The starting design was an 80-residue helical minibinder against a TlpA family protein disulfide reductase from a Chloroflexota bacterium.

Target: MDGTRPGQARRRSAGQGAAAGGGPAGDAGARLPASDRRRHPTRYGQLALLGRRPGAKPRRRIDARLLLVAVLLAGCTLQPDVSQAAPHGRVGTIAPRLSGETLDGSPLTVNFHQAKTVLVFWAAWCGPCRKEQPGLNTLAAKYAAQNIRFYGVDMLDHDRALARAFVAEFKVPYPSLYDSAGSLTAAYEVDSPPSFVLVDQKGVVVGRYPGEASQAQLERLIDQKLATSSAAATGSP

Starting binder: MSVFEEYLERLEEAESLPELMEILFDFVNDPELSDEEIEELYEELVKRAKGFASYPGDSESFRRYFREMKERAREARARR

Predicted starting complex, target first:
């Protein structure tokens, strides 16, 4: 794992000029100059090599934009199995608003700008969630010193009392939103528990982990995505 | 069609784990079903759930949740 990816340290896309990658924006309505005559003799050729397809112009402007869109879409259609890479609150985008009612009935709105955040999507019926919870408690305590906050989202759980019993049994040290209707789960595009979403203080999703994670795996992801970005301080996750 | 058969049909038509969990809550709390019918519906639900990639795969935790939900439903009826 190398912190050489500047993008991580500077989240900001460093000038990938979204357009720059696109193909050559060949531009705009230009028409071929007729002045490409290399020599006076014989003939004044235009660009003989030009691909001079007369009349192909209208599609140039529109085709260029359509081609760029098609290239982007073709990447999506030709590509990888999206089942595991499904775009769920995609990394690099602004996290959906996280607001609702806690398991105890109190309102909660998470302000991502106040702290870096680990979201834990879980359910009381979820066996892997039960196995992982002691490790999550340890990580929540560890990362509190770095102003990294944990919040749960109790998903797909239609019995709030059993969800509260889960929290009491494991002494979960952070609040959970009750998402029985699944609106937060859907907004974050989470399919099943457990799942983890990491959000930085700009409110940007910087990491996701769908499925069961060991304490060590999640710790590495938190260190990589949320720890203080000074490379000297963290040793770069 | 009996209430039990209506639930069986809902289970067969469910296309996702979220739908199954909603059906579970409904039939556990349905006063028209006997305990034996609820257990049978649970077993059918589990067969369907195992076919979804999102199924967590821990039958013991899932059955514990089901038993606890049943007990809570029974207690709620007794209080009324």
């Amino acid at each position: 794992m190398d912190g050489t990816r500047p993008g991580q340290a500077r989240r900001r896309s460093a000038g990938q000029g979204a357009a720059a990658g696109g193909g050559p924006a060949g531009d705009a309505g230009a028409r071929l100059p007729a002045s490409d005559r290399r020599r006076h003799p014989t003939r004044y050729g235009q660009l003989a090599l030009l691909g001079r397809r007369p009349g192909a112009k209208p599609r140039r402007r529109i085709d260029a934009r359509l081609l760029l869109v098609a290239v982007l879409l073709a990447g999506c259609t030709l590509q990888p199995d999206v089942s595991q890479a499904a775009p769920h609150g995609r990394v690099g985008t602004i996290a959906p608003r996280l607001s609702g009612e806690t398991l105890d009935g109190s309102p909660l709105t998470v302000n991502f700008h106040q702290a870096k955040t680990v979201l834990v999507f879980w359910a009381a019926w979820c066996g892997p969630c039960r196995k992982e919870q002691p490790g999550l408690n340890t990580l929540a305590a560890k990362y509190a010193a770095q102003n990294i906050r944990f919040y749960g989202v109790d998903m797909l759980d239609h019995d709030r009392a059993l969800a509260r019993a889960f929290v009491a049994e494991f002494k979960v040290p952070y609040p959970s939103l009750y998402d029985s209707a699944g609106s937060l789960t859907a907004a974050y595009e989470v399919d099943s528990p457990p799942s983890f979403v990491l959000v930085d203080q700009k409110g940007v999703v910087v990491g996701r982990y769908p499925g069961e994670a060991s304490q060590a795996q999640l710790e590495r992801l938190i260190d990589q995505k949320l720890a203080t970005s000074s490379a000297a301080a963290t040793g770069s996750p | 069609m009996s209430v039990f058969e209506e639930y069986l049909e809902r289970l067969e038509e469910a296309e996702s784990l979220p739908e199954l969990m909603e059906i579970l809550f409904d039939f556990v709390n349905d006063p028209e079903l006997s305990d034996e019918e609820i257990e049978e519906l649970y077993e059918e639900l589990v067969k369907r759930a195992k076919g979804f990639a999102s199924y967590p795969g821990d039958s013991e935790s899932f059955r514990r949740y089901f038993r606890e939900m049943k007990e809570r439903a029974r207690e709620a009826r007794a209080r009324r």

Every structure and every effect on binding described here was computed, not measured.

The binder gathered Leu17, Met21, Pro56, Phe62 and Tyr65 around the target's Trp125, a loop residue. Its second helix also met a target loop running from Leu156 to Asp159. From its fifth helix, Tyr65 hydrogen-bonded to the target's Asp157 and Arg72 formed a salt bridge with Asp159, while Arg64 sat near the target's like-charged Arg130.

## Step 1: D58E, F62L

The D58E and F62L changes seemed to hurt predicted binding badly. In the binder, Asp58 had rested against the target's Gly127, and Phe62 against Trp125. The variant could not be placed reliably, so its contacts were unknown. Leucine offers an indole ring less flat surface than phenylalanine does, which may have mattered.

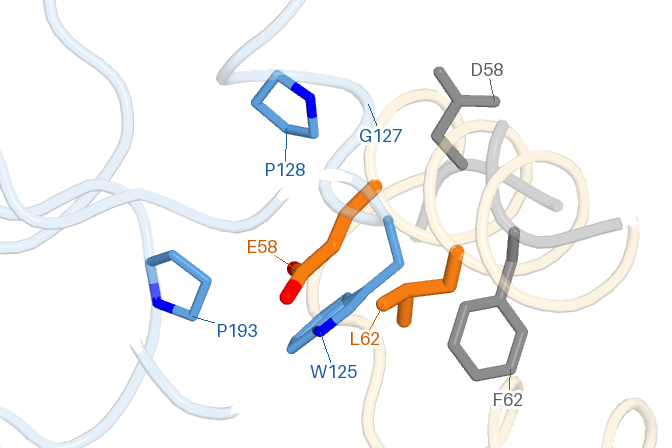
D58E and F62L laid onto the earlier pose near Trp125 and Gly127, with old side chains gray, new ones orange and target residues blue. Dashes in these pictures mark polar contacts in a single prediction; the text counts only contacts that most of the models share.

## Step 2: P18K, P56G, F62Y, R64N

For the P18K, P56G, F62Y, R64N variant, modelled binding probably deteriorated sharply. No dependable pose emerged. The binder's Pro18 had touched the target's Leu156, and Pro56 had covered Trp125 and Pro128. A charge at the first site and no side chain at the second could have cost nonpolar contact, outweighing any relief from removing Arg64's charge.

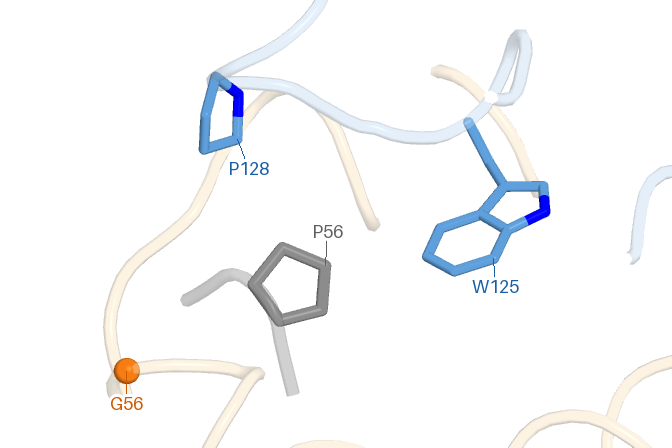
P56G laid onto the earlier pose, beside the target's Trp125 and Pro128.

## Step 3: F25Y, P56I

Once F25Y and P56I were made, the binder was predicted to grip the target far more tightly than the starting design. Tyr25 kept the old ring's contact with the target's His158, while Ile56 stayed on Trp125 but left Pro128. The binder shifted: its Leu17 reached Leu156 and Ser192, its Tyr55 met Trp125, and its Asp58 left Gly127.

Isoleucine is nonpolar and, unlike proline, has a backbone NH for helical hydrogen bonding, so it may have helped the fourth helix settle. Neither edit was tested alone, and both were carried forward in the new running best.

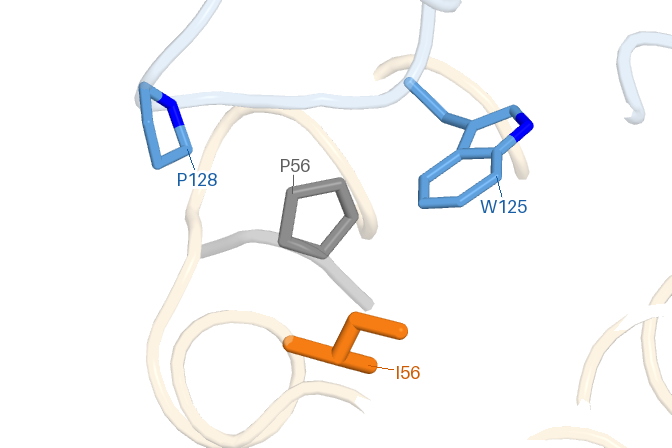
P56I with the target's Trp125 and Pro128.

## Step 4: S61N, R72F

The S61N and R72F changes seemed to do heavy damage to predicted binding. The model found no convincing placement. The binder's Ser61 had only grazed the target's Trp125, Gly127 and Arg130, whereas Arg72 had paired with Asp159 and leaned on Leu162. Phenylalanine cannot form a salt bridge, a plausible source of the loss.

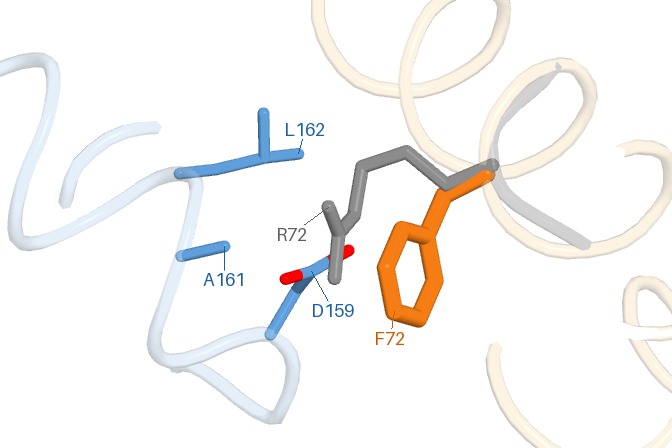
R72F laid onto the earlier pose, near the target's Asp159 and Leu162.

## Step 5: Y55L, E68V, M69F, R72E

With Y55L, E68V, M69F and R72E, computed binding probably fell a long way. The binder's Tyr55 had lain against the target's Trp125, Cys126 and Pro128, and hydrogen-bonded to the Pro193 backbone. In the shifted pose, Leu55 lost that bond and Cys126. Val68 kept Leu162 and Phe69 reached His158, but Glu72 faced Asp159, replacing attraction with likely repulsion.

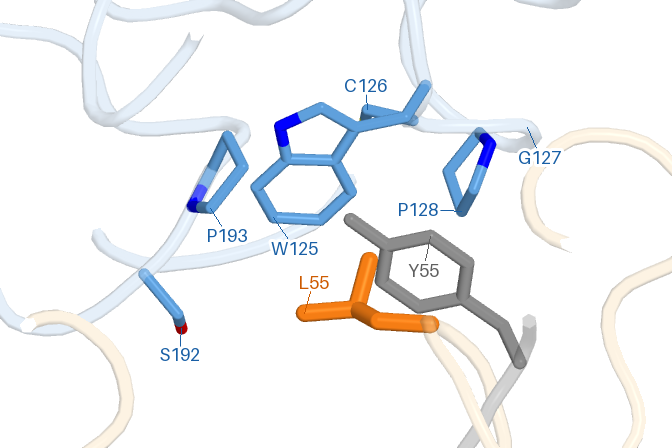
Y55L among the target's Trp125, Cys126, Pro128 and Pro193.

## Step 6: E19D, F52L, F62Y, R72K

After E19D, F52L, F62Y and R72K, the binder was expected to hold much more loosely than the running best. Its pose was unresolved. Binder positions 19 and 52 had made little or no contact, which pointed toward the other edits. Tyrosine added a hydroxyl near the target's Trp125, and lysine, though still positive, lacks arginine's reach toward Asp159.

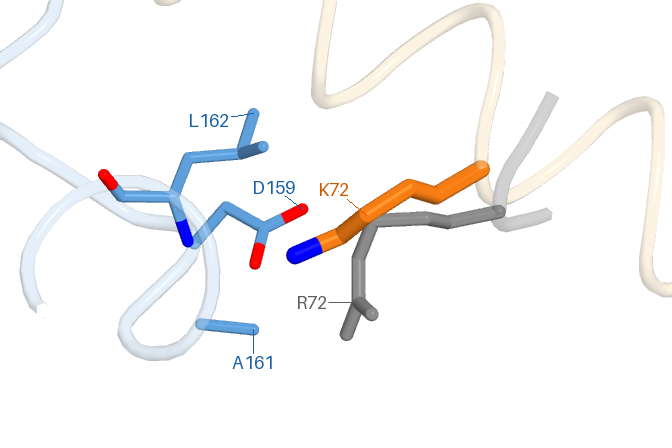
R72K laid onto the earlier pose, near the target's Asp159 and Leu162.

## Step 7: F52I, E68H

The F52I and E68H changes seemed to hurt predicted binding. Ile52 lost a faint touch on the target's Ser192, while His68 kept Leu162 and gained a hydrogen bond to Asp159. However, the binder moved, taking its Tyr65 off Ala124 and its Arg72 off Leu162. The new bond apparently did not pay for the rearrangement.

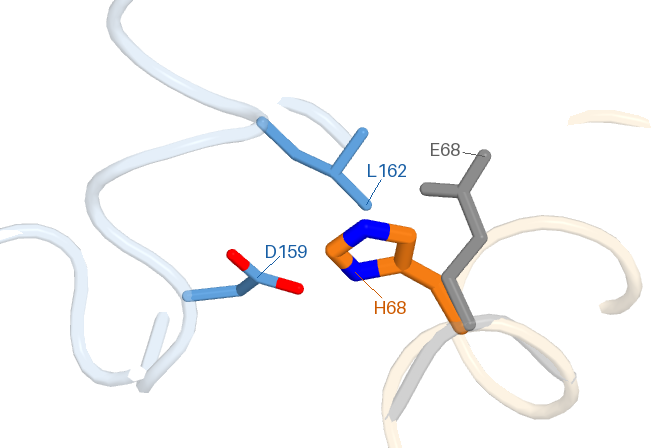
E68H with the target's Asp159 and Leu162, the old binder laid onto the new pose.

## Step 8: A53S, F62H

For the A53S, F62H variant, modelled binding probably suffered severely. Ser53 gave up a marginal contact with the target's Ser192, and His62 still touched Trp125. But the pose shifted, and the binder's Tyr55 lost Trp125, Cys126 and its bond to Pro193, picking up Pro194. A smaller, more polar ring at 62 may have unsettled the whole cluster.

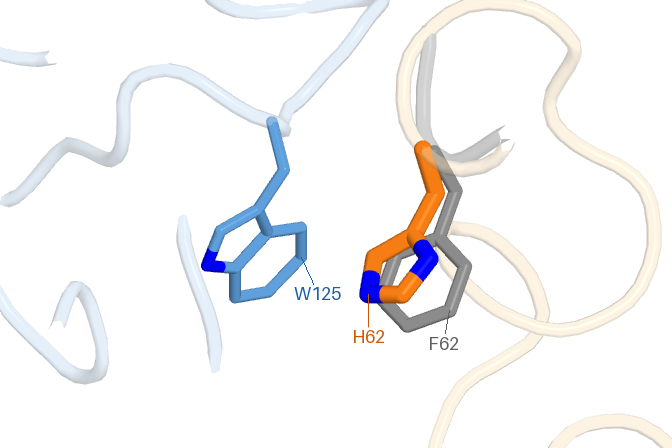
F62H beside the target's Trp125, the old binder laid onto the new pose.

## Step 9: P18L, Y25Q, Y55F, F62E

Once P18L, Y25Q, Y55F and F62E were made, the predicted grip was far looser than that of the running best. Each new side chain kept its old neighbours. Yet Phe55, lacking a hydroxyl, lost the hydrogen bond to the target's Pro193, and Glu62 put a charge against Trp125. Either could have been costly, and the binder's Arg72 also slipped off Leu162.

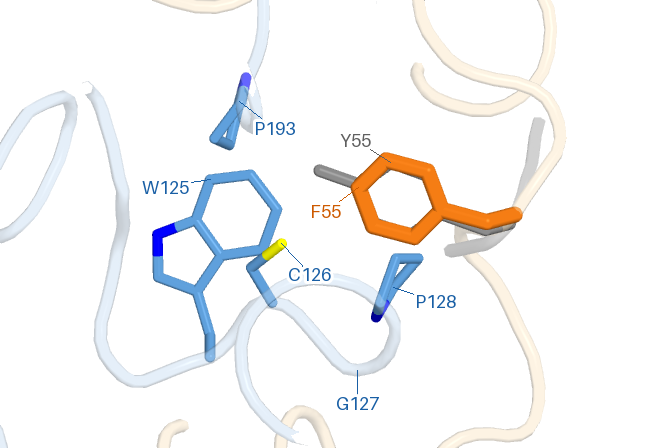
Y55F with the target's Trp125, Cys126, Pro128 and Pro193.

## Step 10: M21E, I56F, R64Q, Y65S

The M21E, I56F, R64Q and Y65S changes seemed to weaken predicted binding greatly. No trustworthy complex was obtained. The binder's Tyr65 had spanned the target's Ala124, Trp125 and Leu162, hydrogen-bonding to Asp157 and the backbone of His158 and Asp159. Serine is too short for that job, and Glu21 introduced a charge where methionine had joined Trp125 to Leu156.

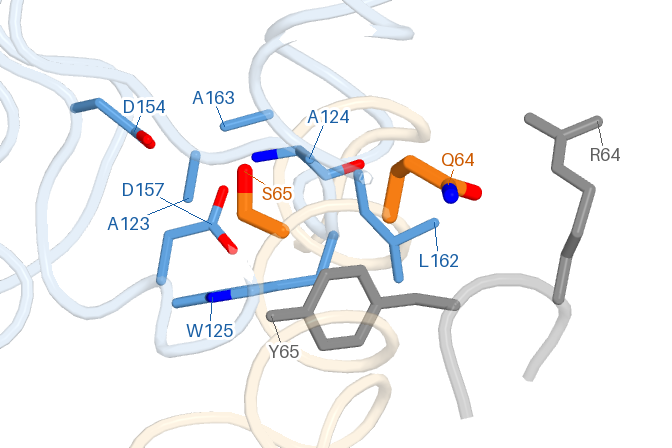
Y65S and R64Q laid onto the earlier pose, near the target's Trp125, Asp157 and Leu162.

## Step 11: E19P, M21I, F62D, Y65T

For the E19P, M21I, F62D, Y65T variant, computed binding probably dropped steeply. Its placement was too uncertain to read contacts. The binder's Met21, Phe62 and Tyr65 had all touched the target's Trp125, so much of that residue's cover changed at once. Proline at 19 could also have strained the second helix.

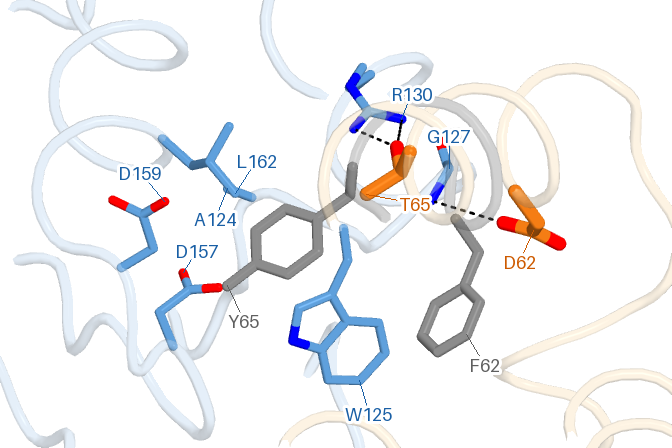
Y65T and F62D near the target's Ala124, Trp125 and Asp157.

## Step 12: E22Q, R72M

With E22Q and R72M in place, the binder was predicted to hold more loosely than the running best. As the pose shifted, Gln22 only brushed the target's His158, which Glu22 had contacted properly. Met72 still reached Asp159 but lost the salt bridge and Leu162. Length without charge appeared insufficient, though E22Q may have shared the cost.

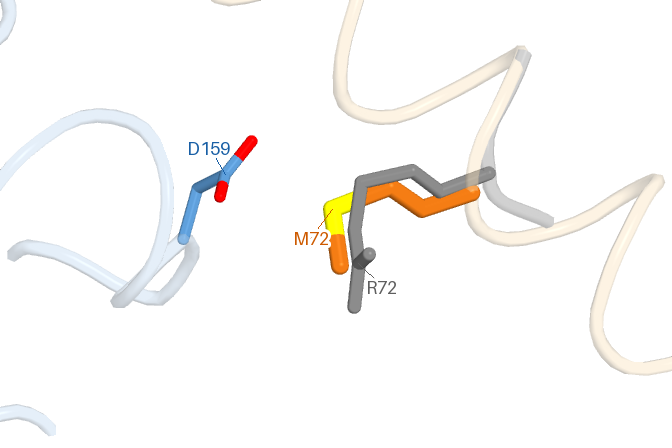
R72M beside the target's Asp159, the old binder laid onto the new pose.

## Step 13: F52Y, S61H, F62W, R64W

The F52Y, S61H, F62W and R64W changes seemed to hurt predicted binding a great deal. The backbone of Tyr52 hydrogen-bonded to the target's Ser192, and His61 to the backbone of Ala124. Trp62 stayed on Trp125, and Trp64 traded the like-charge pairing for contact with Leu162. These apparent gains did not explain the result, though the added bulk may have forced the accompanying shift in pose.

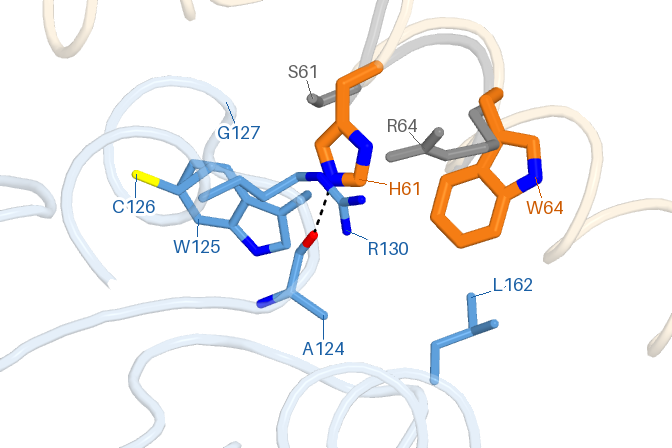
S61H and R64W near the target's Ala124, Trp125, Arg130 and Leu162.

## Step 14: M21V, Y25H, R64W, Y65Q

For the M21V, Y25H, R64W, Y65Q variant, modelled binding probably worsened drastically. His25 kept the target's His158 and Trp64 reached Leu162, but the shorter Val21 lost Trp125. Gln65 touched Trp125 and Leu162 without making any of tyrosine's hydrogen bonds, suggesting that polarity alone was not enough. The binder shifted, and its Glu68 and Arg72 left Leu162.

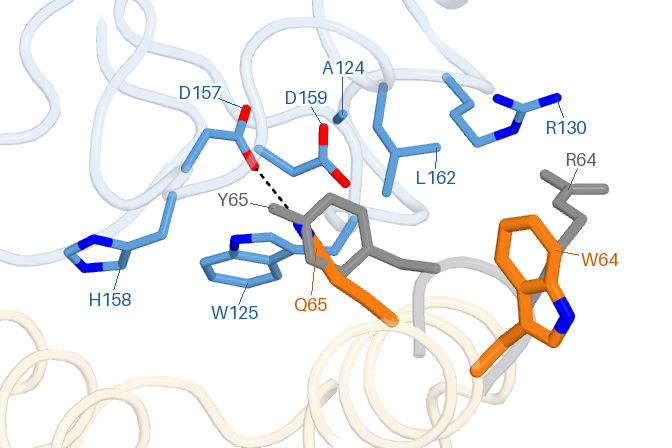
Y65Q and R64W with the target's Trp125, Asp157, Asp159 and Leu162.

## Step 15: E15D, E19L, F52M, Y65S

Once E15D, E19L, F52M and Y65S were made, the expected grip was much weaker than that of the running best. Binder positions 15, 19 and 52 had little or no contact before or after, whereas Ser65 retained only the target's Trp125. Losing the tyrosine's network was the likeliest cause. In the shifted pose, new contacts from Tyr25 to Asp159 and Met69 to Leu162 did not compensate.

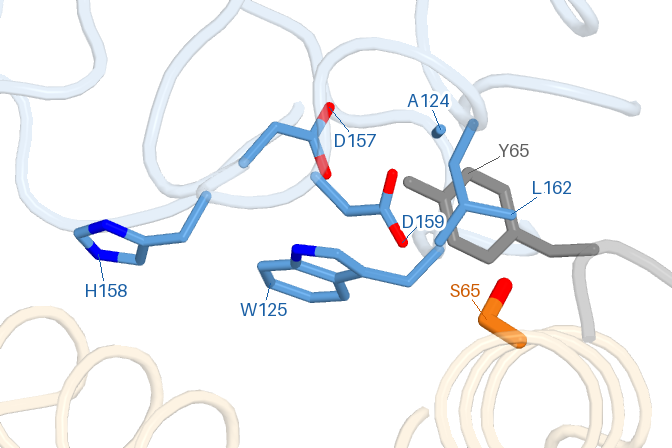
Y65S with the target's Trp125, Asp157, His158 and Asp159.

## Step 16: E15S, P18L, E19R, M69R

The E15S, P18L, E19R and M69R changes seemed to set predicted binding far back. The variant had no reliable pose. Of these binder positions, only Pro18, against the target's Leu156, had made firm contact. Leucine might have crowded that spot, but the contacts offered no clear explanation.

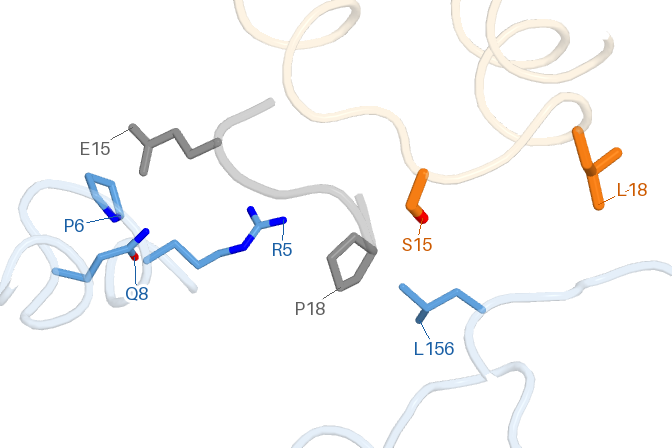
E15S and P18L laid onto the earlier pose, with the target's Arg5, Pro6, Gln8 and Leu156.

## Step 17: P18A, F52Y, Y55H, D58Q

For the P18A, F52Y, Y55H, D58Q variant, computed binding probably improved. Ala18 kept the target's Leu156, Tyr52 still skimmed Ser192, and Gln58 made no lasting contact. His55 preserved tyrosine's contacts with Trp125, Cys126 and Pro128, along with the hydrogen bond to Pro193 that leucine and phenylalanine had lacked.

Such similar contacts did not explain the gain, and no edit could be credited alone. All four were carried forward in the new running best.

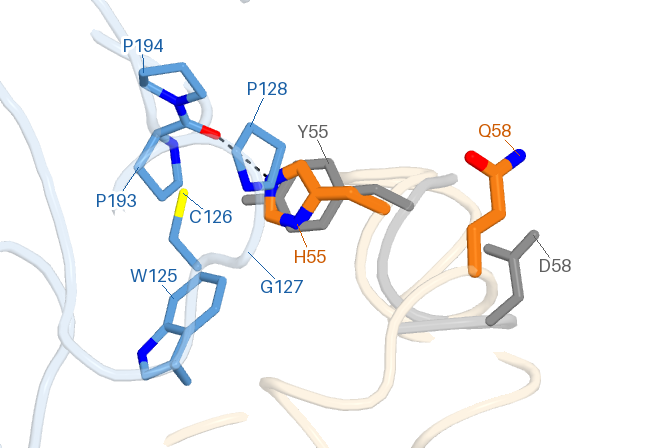
Y55H and D58Q near the target's Trp125, Cys126, Pro128 and Pro193.

## Step 18: E9R, R80Q

After E9R and R80Q, the binder was predicted to grip about as tightly as the running best. Neither position, one in the first helix and one at the chain's end, contacted the target steadily before or after, which probably explained the indifference to charge. These edits were not kept.

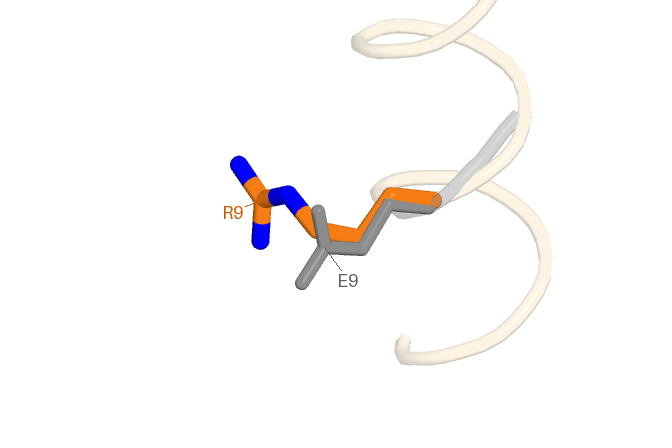
E9R, with no target residue close enough to be drawn.

## What the predictions favored

The best design overall came from step 17. It carried P18A, F25Y, F52Y, Y55H, P56I and D58Q, had a confidently modelled interface, and was predicted to bind far better than the start.

Final binder: MSVFEEYLERLEEAESLAELMEILYDFVNDPELSDEEIEELYEELVKRAKGYASHIGQSESFRRYFREMKERAREARARR

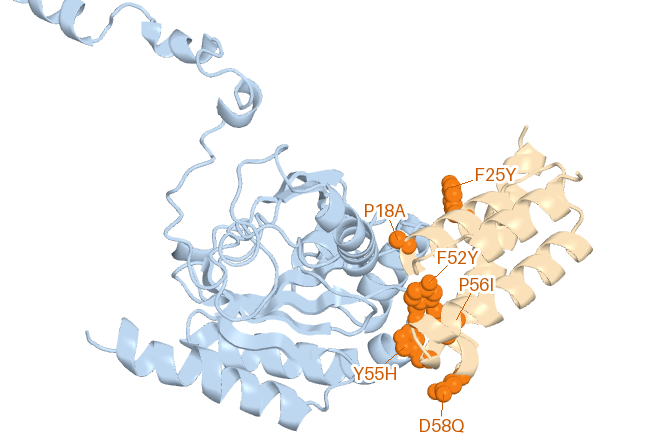
The final complex, with the target pale blue, the binder pale orange and side chains that differ from the start as orange spheres.

Because edits always came in groups, preferences at single positions remained inferences. The predictions favored surrounding the target's Trp125 with the binder's nonpolar Met21, Ile56 and Phe62, plus a ring at 55 able to donate a hydrogen bond to the Pro193 backbone, either histidine or tyrosine. Along the target's Leu156 to Asp159 loop, they favored Leu17 and a compact residue at 18 against Leu156, and tyrosine at 25 against His158. Tyr65 tied that loop to Trp125 with its ring and hydrogen bonds, and Arg72 supplied the salt bridge to Asp159.

The predictions argued against replacing the binder's Met21, Phe62, Tyr65 or Arg72, since every variant that did so fared worse, even with similar side chains. They also disfavored losing the hydrogen bond at 55, putting charge against Trp125, facing Asp159 with another acid, or adding several bulky rings at once. Arg64 looked awkward beside the target's Arg130, but no variant that removed it was predicted to bind better.